# A nanobody against a Kouleothrix antibiotic biosynthesis monooxygenase

The starting nanobody sat across a helix and a neighboring strand of its target, an antibiotic biosynthesis monooxygenase from Kouleothrix sp., or possibly one domain of it. All structures and binding outcomes here were predicted from modeled complexes, not measured.

Target: MIALTVSIEVLPEHIDAFIAATLANAHGARSEPGNLRFDVLRAEDNPQHFTLYEVYASAEALAAHRETPHYQRWLADVTPWMARPRTRVISQLLFFGDAAIH

Starting nanobody: QVQLVESGGGLVQAGGSLRLSCAASGSIISRNFTGWYRQAPGKQRELVAAIIPNGSTIYADSVKGRFTISRDNAKNTVYLQMNSLKPGDTAVYYCNLMEDGRYTDNNYWGQGTQVTVSS

Co-folded model of the target and the binder:
């Protein structure tokens, strides 16, 4: 399992549109067989800053996500709304806190 | 170094046609997201059309059926065929290339080409 952490700065006038597009991508991602988690986070002390926390079964599953229509549409829509290029960290998942019964 | 050079803009009467070209160097169009965006005075830059590596296309609802994006991989060039132009299509049109990498992305823009549609 691998985790992806994405940091995004959104231009203030596009925040509502960014949220709507990003939630649509999140729902698409959650229907992918290789996606285990897709969280969309907005910083309390900087409402222009968003974090996406994603978990995939494998590197191949992450690569498959990036080829989906919902990801590609998201990328096309949100690119001009970012104040700067997004940053990404790919991590080995050392502990998965959602392994318990809920 | 990635460079994008747009051409083909100009003044045209409503109902007319224009073809925009974007020649890329320093990056391969067929392996990356490429597309066209536009910005009218007092408005935000918006998607017009995009083509992704597998050849699938994306269009804004306002241009569907009128505009066609295509590419020529041998020339490393992306095109926008604009038909049935309306005054509302008046804007600066920007070519975009995004290298959507595993760890980082690089996002490149052309200088823009003016399209003016007179009524």
């Amino acid at each position: 399992m691998i985790a992806l952490t994405v940091s995004i700065e959104v231009l203030p006038e596009h925040i509502d549109a960014f949220i709507a597009a990003t939630l649509a991508n999140a729902h698409g991602a959650r229907s992918e067989p290789g996606n285990l988690r897709f969280d969309v986070l907005r910083a309390e002390d900087n409402p222009q800053h968003f974090t996406l926390y994603e978990v995939y079964a494998s590197a191949e599953a992450l690569a498959a996500h990036r080829e989906t229509p919902h990801y590609q549409r998201w990328l096309a829509d949100v690119t001009p709304w970012m104040a700067r290029p997004r940053t990404r960290v790919i991590s080995q998942l050392l502990f998965f806190g959602d392994a318990a019964i809920h | 170094q990635v460079q994008l050079v747009e051409s083909g803009g100009g003044l045209v009467q409503a109902g007319g046609s224009l073809r925009l070209s974007c020649a890329a160097s320093g990056s391969i169009i067929s392996r990356n997201f490429t597309g066209w965006y536009r910005q009218a005075p007092g408005k935000q830059r918006e998607l017009v059309a995009a083509i992704i590596p597998n050849g699938s296309t994306i269009y804004a609802d306002s241009v569907k059926g009128r505009f066609t994006i295509s590419r020529d991989n041998a020339k490393n060039t992306v095109y926008l065929q604009m038909n049935s132009l309306k005054p509302g299509d008046t804007a600066v049109y920007y070519c975009n290339l995004m290298e959507d990498g595993r760890y980082t992305d690089n996002n490149y823009w052309g200088q823009g080409t003016q399209v003016t549609v007179s009524s």

Numbering runs sequentially along each chain rather than by an antibody scheme, and every mutation is in the binder. Binder Phe33 in CDR1, Ile52 and Ile58 in CDR2, and framework Tyr37 and Leu47 covered the target helix from Gln72 to Pro80. CDR3 reached from that helix to target Ile90, with Asp100 and Asp105 pairing with target arginines.

## The helix face and the arginine cluster

The first design combined Phe33Met in CDR1 with Met98Leu, Asp100Leu and Tyr103His in CDR3, and predicted affinity increased greatly. Met33 added target Gln72 and Leu75 to the Ala76 contact, while Leu98 kept Leu75 but lost Thr79. His103 traded packing on target Ile90 for a backbone-to-backbone hydrogen bond with Arg88. Leu100 gave up the aspartate's salt bridges to target Arg66, Arg86 and Arg88. Better helix coverage and strand pairing may have outweighed that loss, though no mutation was tested alone. This became the best design so far.

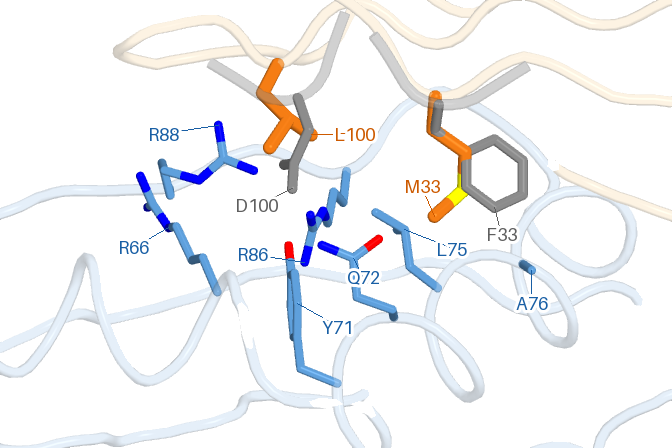
Asp100Leu and Phe33Met, with old side chains in gray, new ones in orange, and target residues including Arg66, Leu75, Ala76 and Arg88 in blue. These views use one predicted model apiece and draw its polar contacts as dashes; the text follows the consensus of the predictions, so the two can differ.

Asn54Arg in CDR2 with Asp105Val in CDR3 was far less likely to bind, by the model. Asn54 had only grazed target Glu67, whereas Asp105 had formed salt bridges with target Arg86 and Arg88. No reliable pose emerged, possibly because valine cannot pair with those charges. Both mutations were dropped.

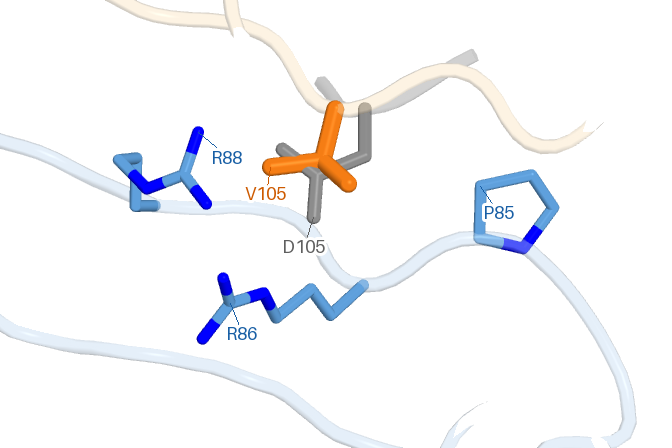
Asp105Val, laid onto the earlier pose, beside target Pro85, Arg86 and Arg88.

Met33Tyr and Ile52Phe, both facing the helix, outperformed the best design so far in silico. Tyr33 kept target Leu75 and Ala76 but lost Gln72, against which Phe52 packed as isoleucine had. Binder Arg102 also regained its starting contact with target Ile90. An aromatic ring may cover Gln72 better, but the contacts did not clearly explain the gain. Both mutations were carried forward.

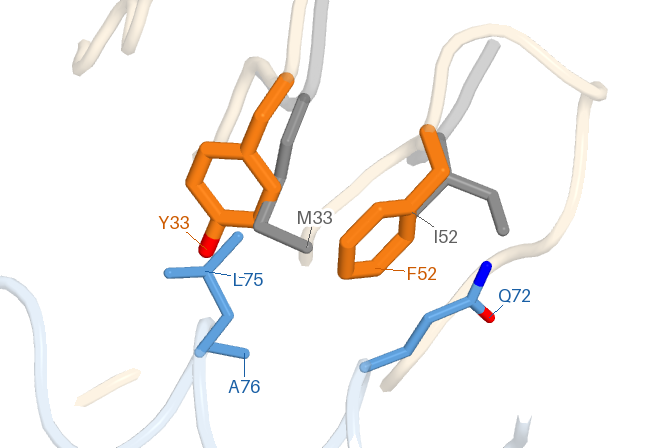
Met33Tyr and Ile52Phe with target Gln72, Leu75 and Ala76.

## CDR3 and its CDR2 neighbors

With Leu100Phe and Gly101Ser in CDR3, predicted affinity decreased. Phe100 packed against target Leu75, where leucine had made only glancing contacts nearby, and Ser101 kept the backbone hydrogen bond to target Arg88. However, binder Arg102 left target Ile90, suggesting that added bulk disturbed the loop. The pair was discarded.

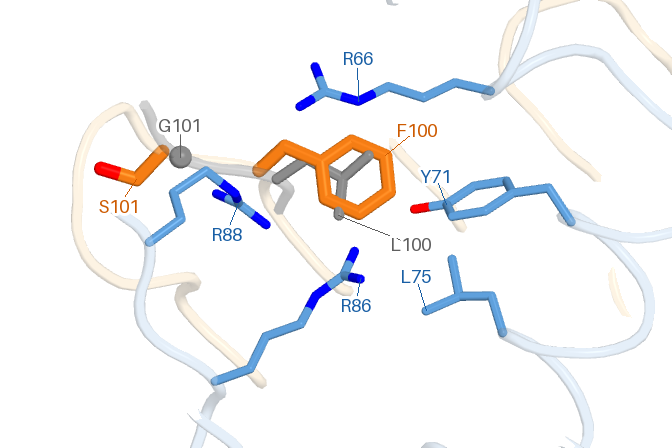
Leu100Phe and Gly101Ser near target Arg66, Tyr71, Leu75, Arg86 and Arg88.

Ile58Thr and Tyr59Gly in CDR2, together with Gly101Leu and Asp105Asn, were expected to reduce affinity sharply. The binder adopted a different pose, with Thr58 moving from target Arg73 to Pro85 and residues 59 and 101 losing their backbone hydrogen bonds. Asn105 bonded to target His14 instead of the arginines. Asparagine has aspartate's shape without its charge, which may have helped release the original pose. None was kept.

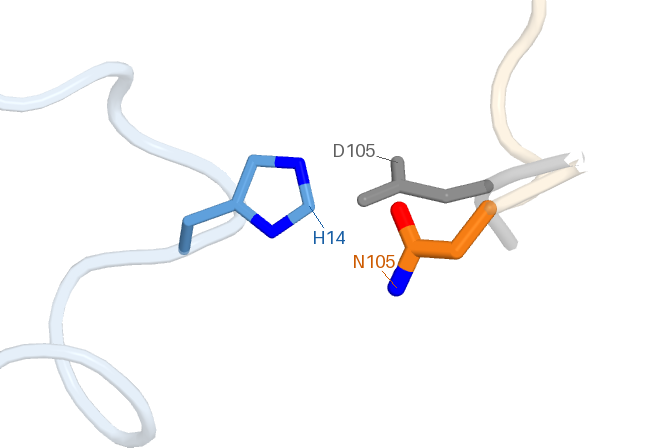
Asp105Asn near target His14, with the old binder laid onto the new pose.

The CDR3 combination Leu98Pro, Arg102Pro and Asp105Glu underperformed badly in silico and was also dropped. The pose changed again: Pro98 met target Pro80 instead of Leu75, and Pro102 and Glu105 had no stable target contacts. Retaining the negative charge was therefore not enough here, although two backbone-restricting prolines could have reshaped the loop regardless.

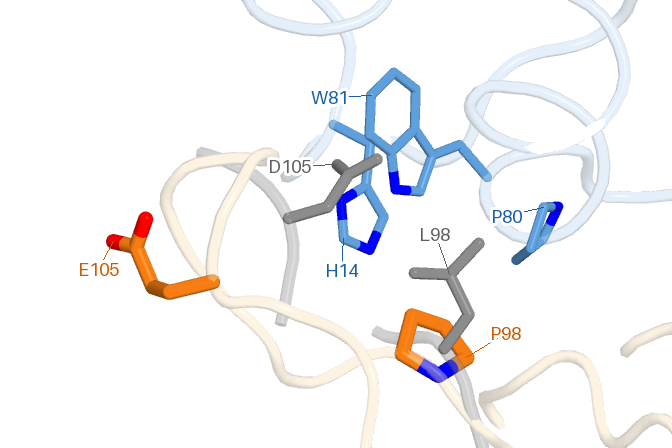
Leu98Pro and Asp105Glu with target His14, Pro80 and Trp81, the old binder laid onto the new pose.

## The target strand

Arg102Ile with Thr104Tyr made binding less likely, by the model. Tyr104 rested on target Thr87 as threonine had, but Ile102 lost target Ile90 and only brushed Arg88. Arginine's long chain may provide reach that isoleucine lacks. A new hydrogen bond from binder Asn54 to target Glu67 did not rescue the design, which was set aside.

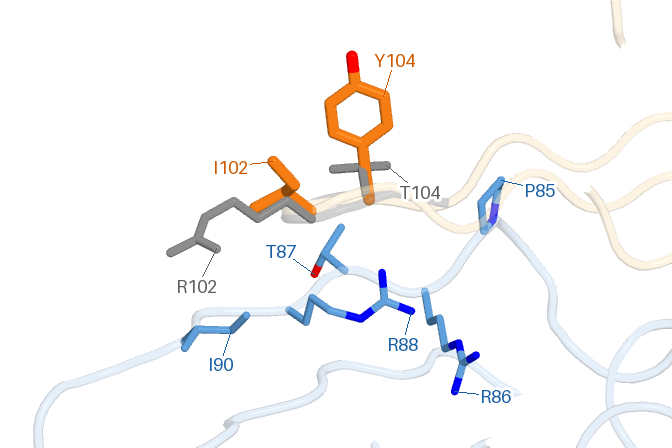
Thr104Tyr and Arg102Ile along target Pro85 to Arg88 and Ile90.

For Leu98Ile, Asp105Tyr and Asn107Leu, predicted affinity fell steeply. Leu98 had packed on target Leu75, and Asn107 had lightly touched Thr79 and Pro85. The variant could not be placed reliably, so its contacts were unknown, but losing the charge pairing of Asp105 was again a plausible cause. It was not retained.

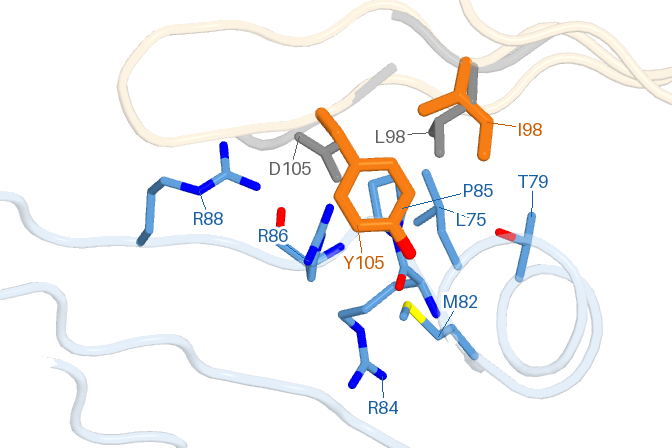
Asp105Tyr and Leu98Ile, laid onto the earlier pose, near target Leu75, Thr79, Arg86 and Arg88.

Gly101Leu and Arg102Gln were expected to reduce affinity. Leu101 preserved the backbone bond to target Arg88, but Gln102 no longer contacted Ile90. Binder Thr104 exchanged packing on target Thr87 for hydrogen bonds to Arg86 and Arg88, while Asp105 lost its backbone pairing with Arg86. The loop apparently fitted the strand less well, and the best design so far stood.

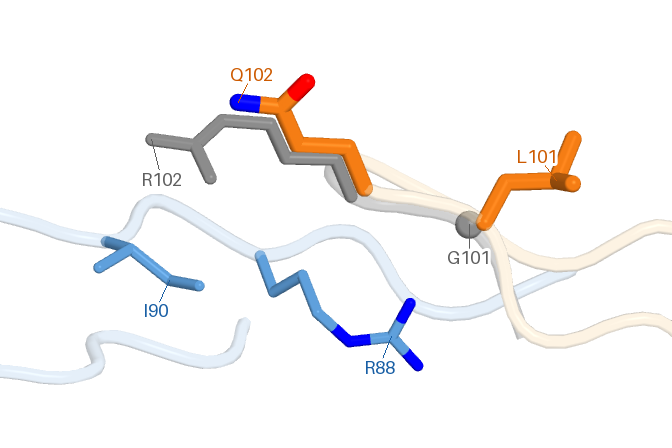
Arg102Gln and Gly101Leu beside target Arg88 and Ile90.

## Side-chain size along the helix and strand

Tyr33Leu, Leu100Ile and Thr104Ser left predicted affinity essentially unchanged. Leu33 held target Leu75 but not Ala76, Ile100 stayed in loose contact around target Arg66 and Tyr71, and Ser104 still met Thr87. These positions seemed to tolerate modest changes, but the mutations were not adopted.

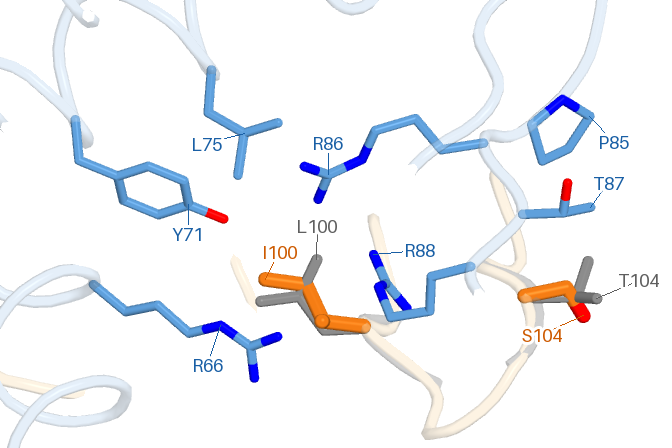
Leu100Ile and Thr104Ser among target Arg66, Tyr71, Leu75 and Pro85 to Arg88.

A design carrying Tyr59Gln, Asn96Gln, Gly101Trp and His103Trp was much less likely to bind, by the model. Residue 59 kept its backbone bond to target Arg73, Gln96 still skimmed Thr79, and both tryptophans kept backbone bonds to Arg88. Trp103 even added packing on target Val89. The contacts did not explain the decline, though replacing glycine with so large a residue may have strained CDR3. All were dropped.

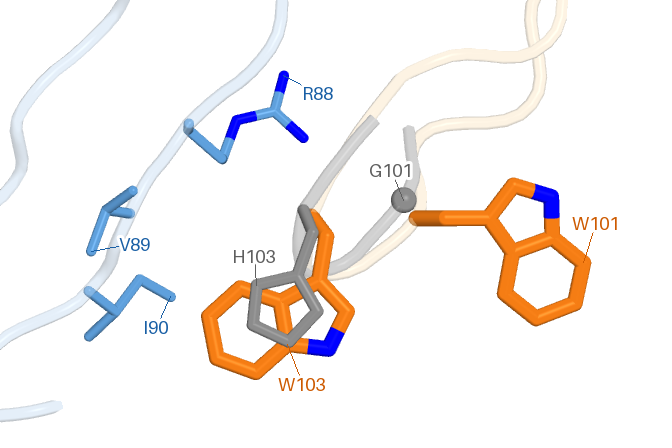
His103Trp and Gly101Trp with target Arg88, Val89 and Ile90.

Ser56Arg in CDR2 plus Leu100Val underperformed in silico. Where serine had just touched target Gln72, Arg56 hydrogen-bonded to it and to the backbone of Glu67, and packed on Pro69. Val100 remained loosely engaged, like leucine. The extra contacts thus brought no net benefit, for reasons that were unclear, and neither mutation was kept.

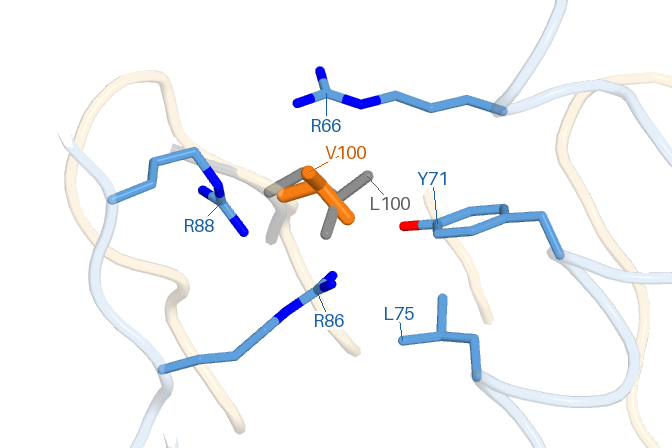
Leu100Val near target Arg66, Tyr71, Leu75, Arg86 and Arg88.

## Backbone bonds to the helix and strand

Predicted affinity held about level with Tyr33Val, Tyr59Glu, His103Tyr and Thr104Ile. Val33 nearly lost the helix, while Ile104 added target Pro85 and binder Leu100 settled against target Leu75, perhaps compensating. Glu59 and Tyr103 kept their bonds to target Arg73 and Arg88, which run through the binder's backbone and can survive side-chain changes. The best design so far was unchanged.

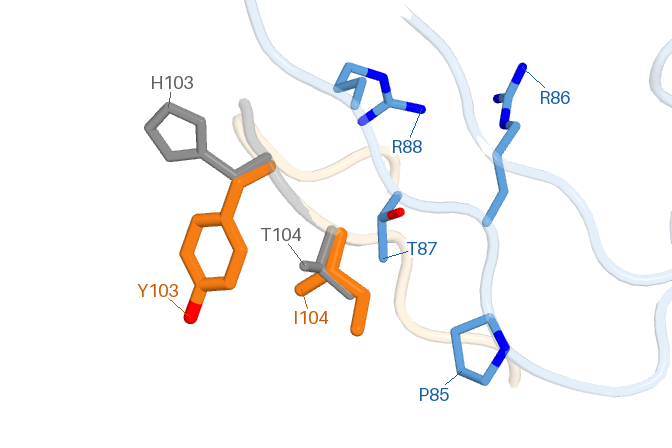
Thr104Ile and His103Tyr beside target Pro85, Arg86, Thr87 and Arg88.

Tyr59Phe, Leu98Arg and Asn107Ala also performed about equally in silico and were not carried forward. Phe59 and Ala107 had no stable target contacts, and Arg98 kept target Leu75 while approaching the like-charged Arg86. Binder Gly101 to His103 lost their contacts with the target strand. New packing by binder Tyr37 and Ile58 on the helix, and a Leu100 backbone bond to target Arg66, may have offset this.

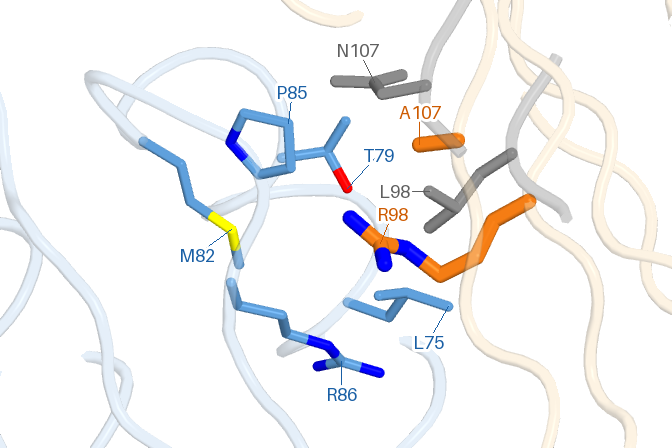
Leu98Arg and Asn107Ala near target Leu75, Thr79, Pro85 and Arg86.

Ala50Glu and Ser56Ile in CDR2, with His103Ser and Asp105Ala, were expected to reduce affinity severely. No dependable pose was found. Alanine could not form the salt bridges of Asp105, and Glu50 introduced a charge where Ala50 had lain close to nonpolar target Ala76. Either might have contributed, and the design was discarded.

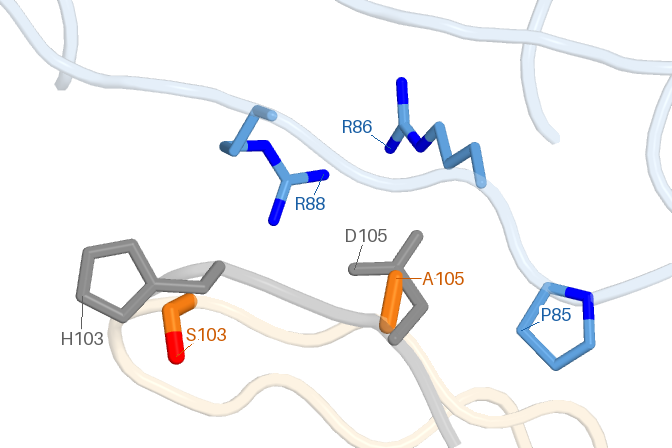
Asp105Ala and His103Ser, laid onto the earlier pose, beside target Pro85, Arg86 and Arg88.

## CDR1 and CDR2 on the helix

Ile28Val and Tyr33Met in CDR1, with Ile58Val in CDR2, increased predicted affinity. Residue 28 had no stable target contact before or after, and Met33 covered target Leu75 and Ala76 as tyrosine had. Val58 contacted target Gln72, Arg73 and Ala76, where isoleucine had met only Arg73. The smaller side chain may have let CDR2 sit closer, although its effect was not isolated. All were kept.

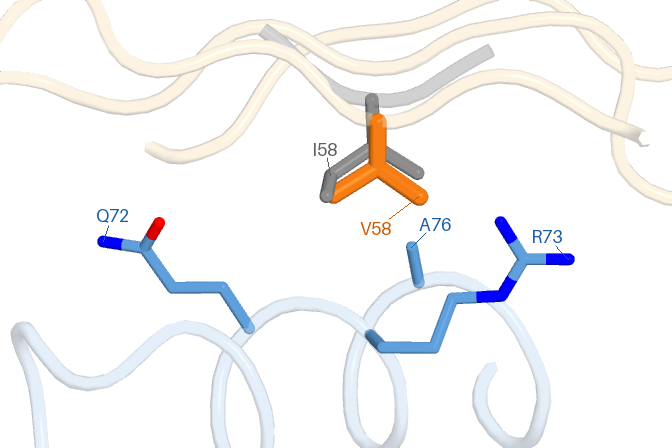
Ile58Val against target Gln72, Arg73 and Ala76.

## What the predictions favor

That last design was the best overall, far outperforming the start in silico with a confidently modeled interface. It carried Ile28Val, Phe33Met, Ile52Phe, Ile58Val, Met98Leu, Asp100Leu and Tyr103His.

Final nanobody: QVQLVESGGGLVQAGGSLRLSCAASGSVISRNMTGWYRQAPGKQRELVAAIFPNGSTVYADSVKGRFTISRDNAKNTVYLQMNSLKPGDTAVYYCNLLELGRHTDNNYWGQGTQVTVSS

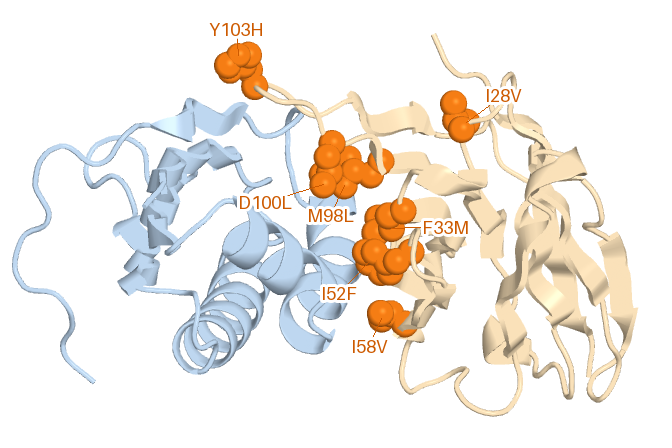
The final complex, with the target in pale blue, the binder in pale orange and side chains that differ from the start as orange spheres.

On the target helix from Gln72 to Pro80, the predictions favor mostly nonpolar packing: binder Met33, Phe52, Val58 and Leu98, supported by framework Tyr37, Leu47 and Trp109. Position 100 did not need an acid despite the nearby target arginines, and leucine or isoleucine served.

Along target Arg86 to Ile90, they favor a CDR3 with Gly101, a long Arg102 reaching Ile90, backbone pairing at 103, and Asp105 bridging Arg86 and Arg88. Binder positions 33, 59, 103 and 104 accepted varied side chains.

The predictions argue most strongly against replacing Asp105, since every design that did so fared far worse and lost or changed its pose. Designs replacing Gly101 or Arg102 also consistently underperformed in silico. Because these mutations always came with others, their individual effects remain inferences.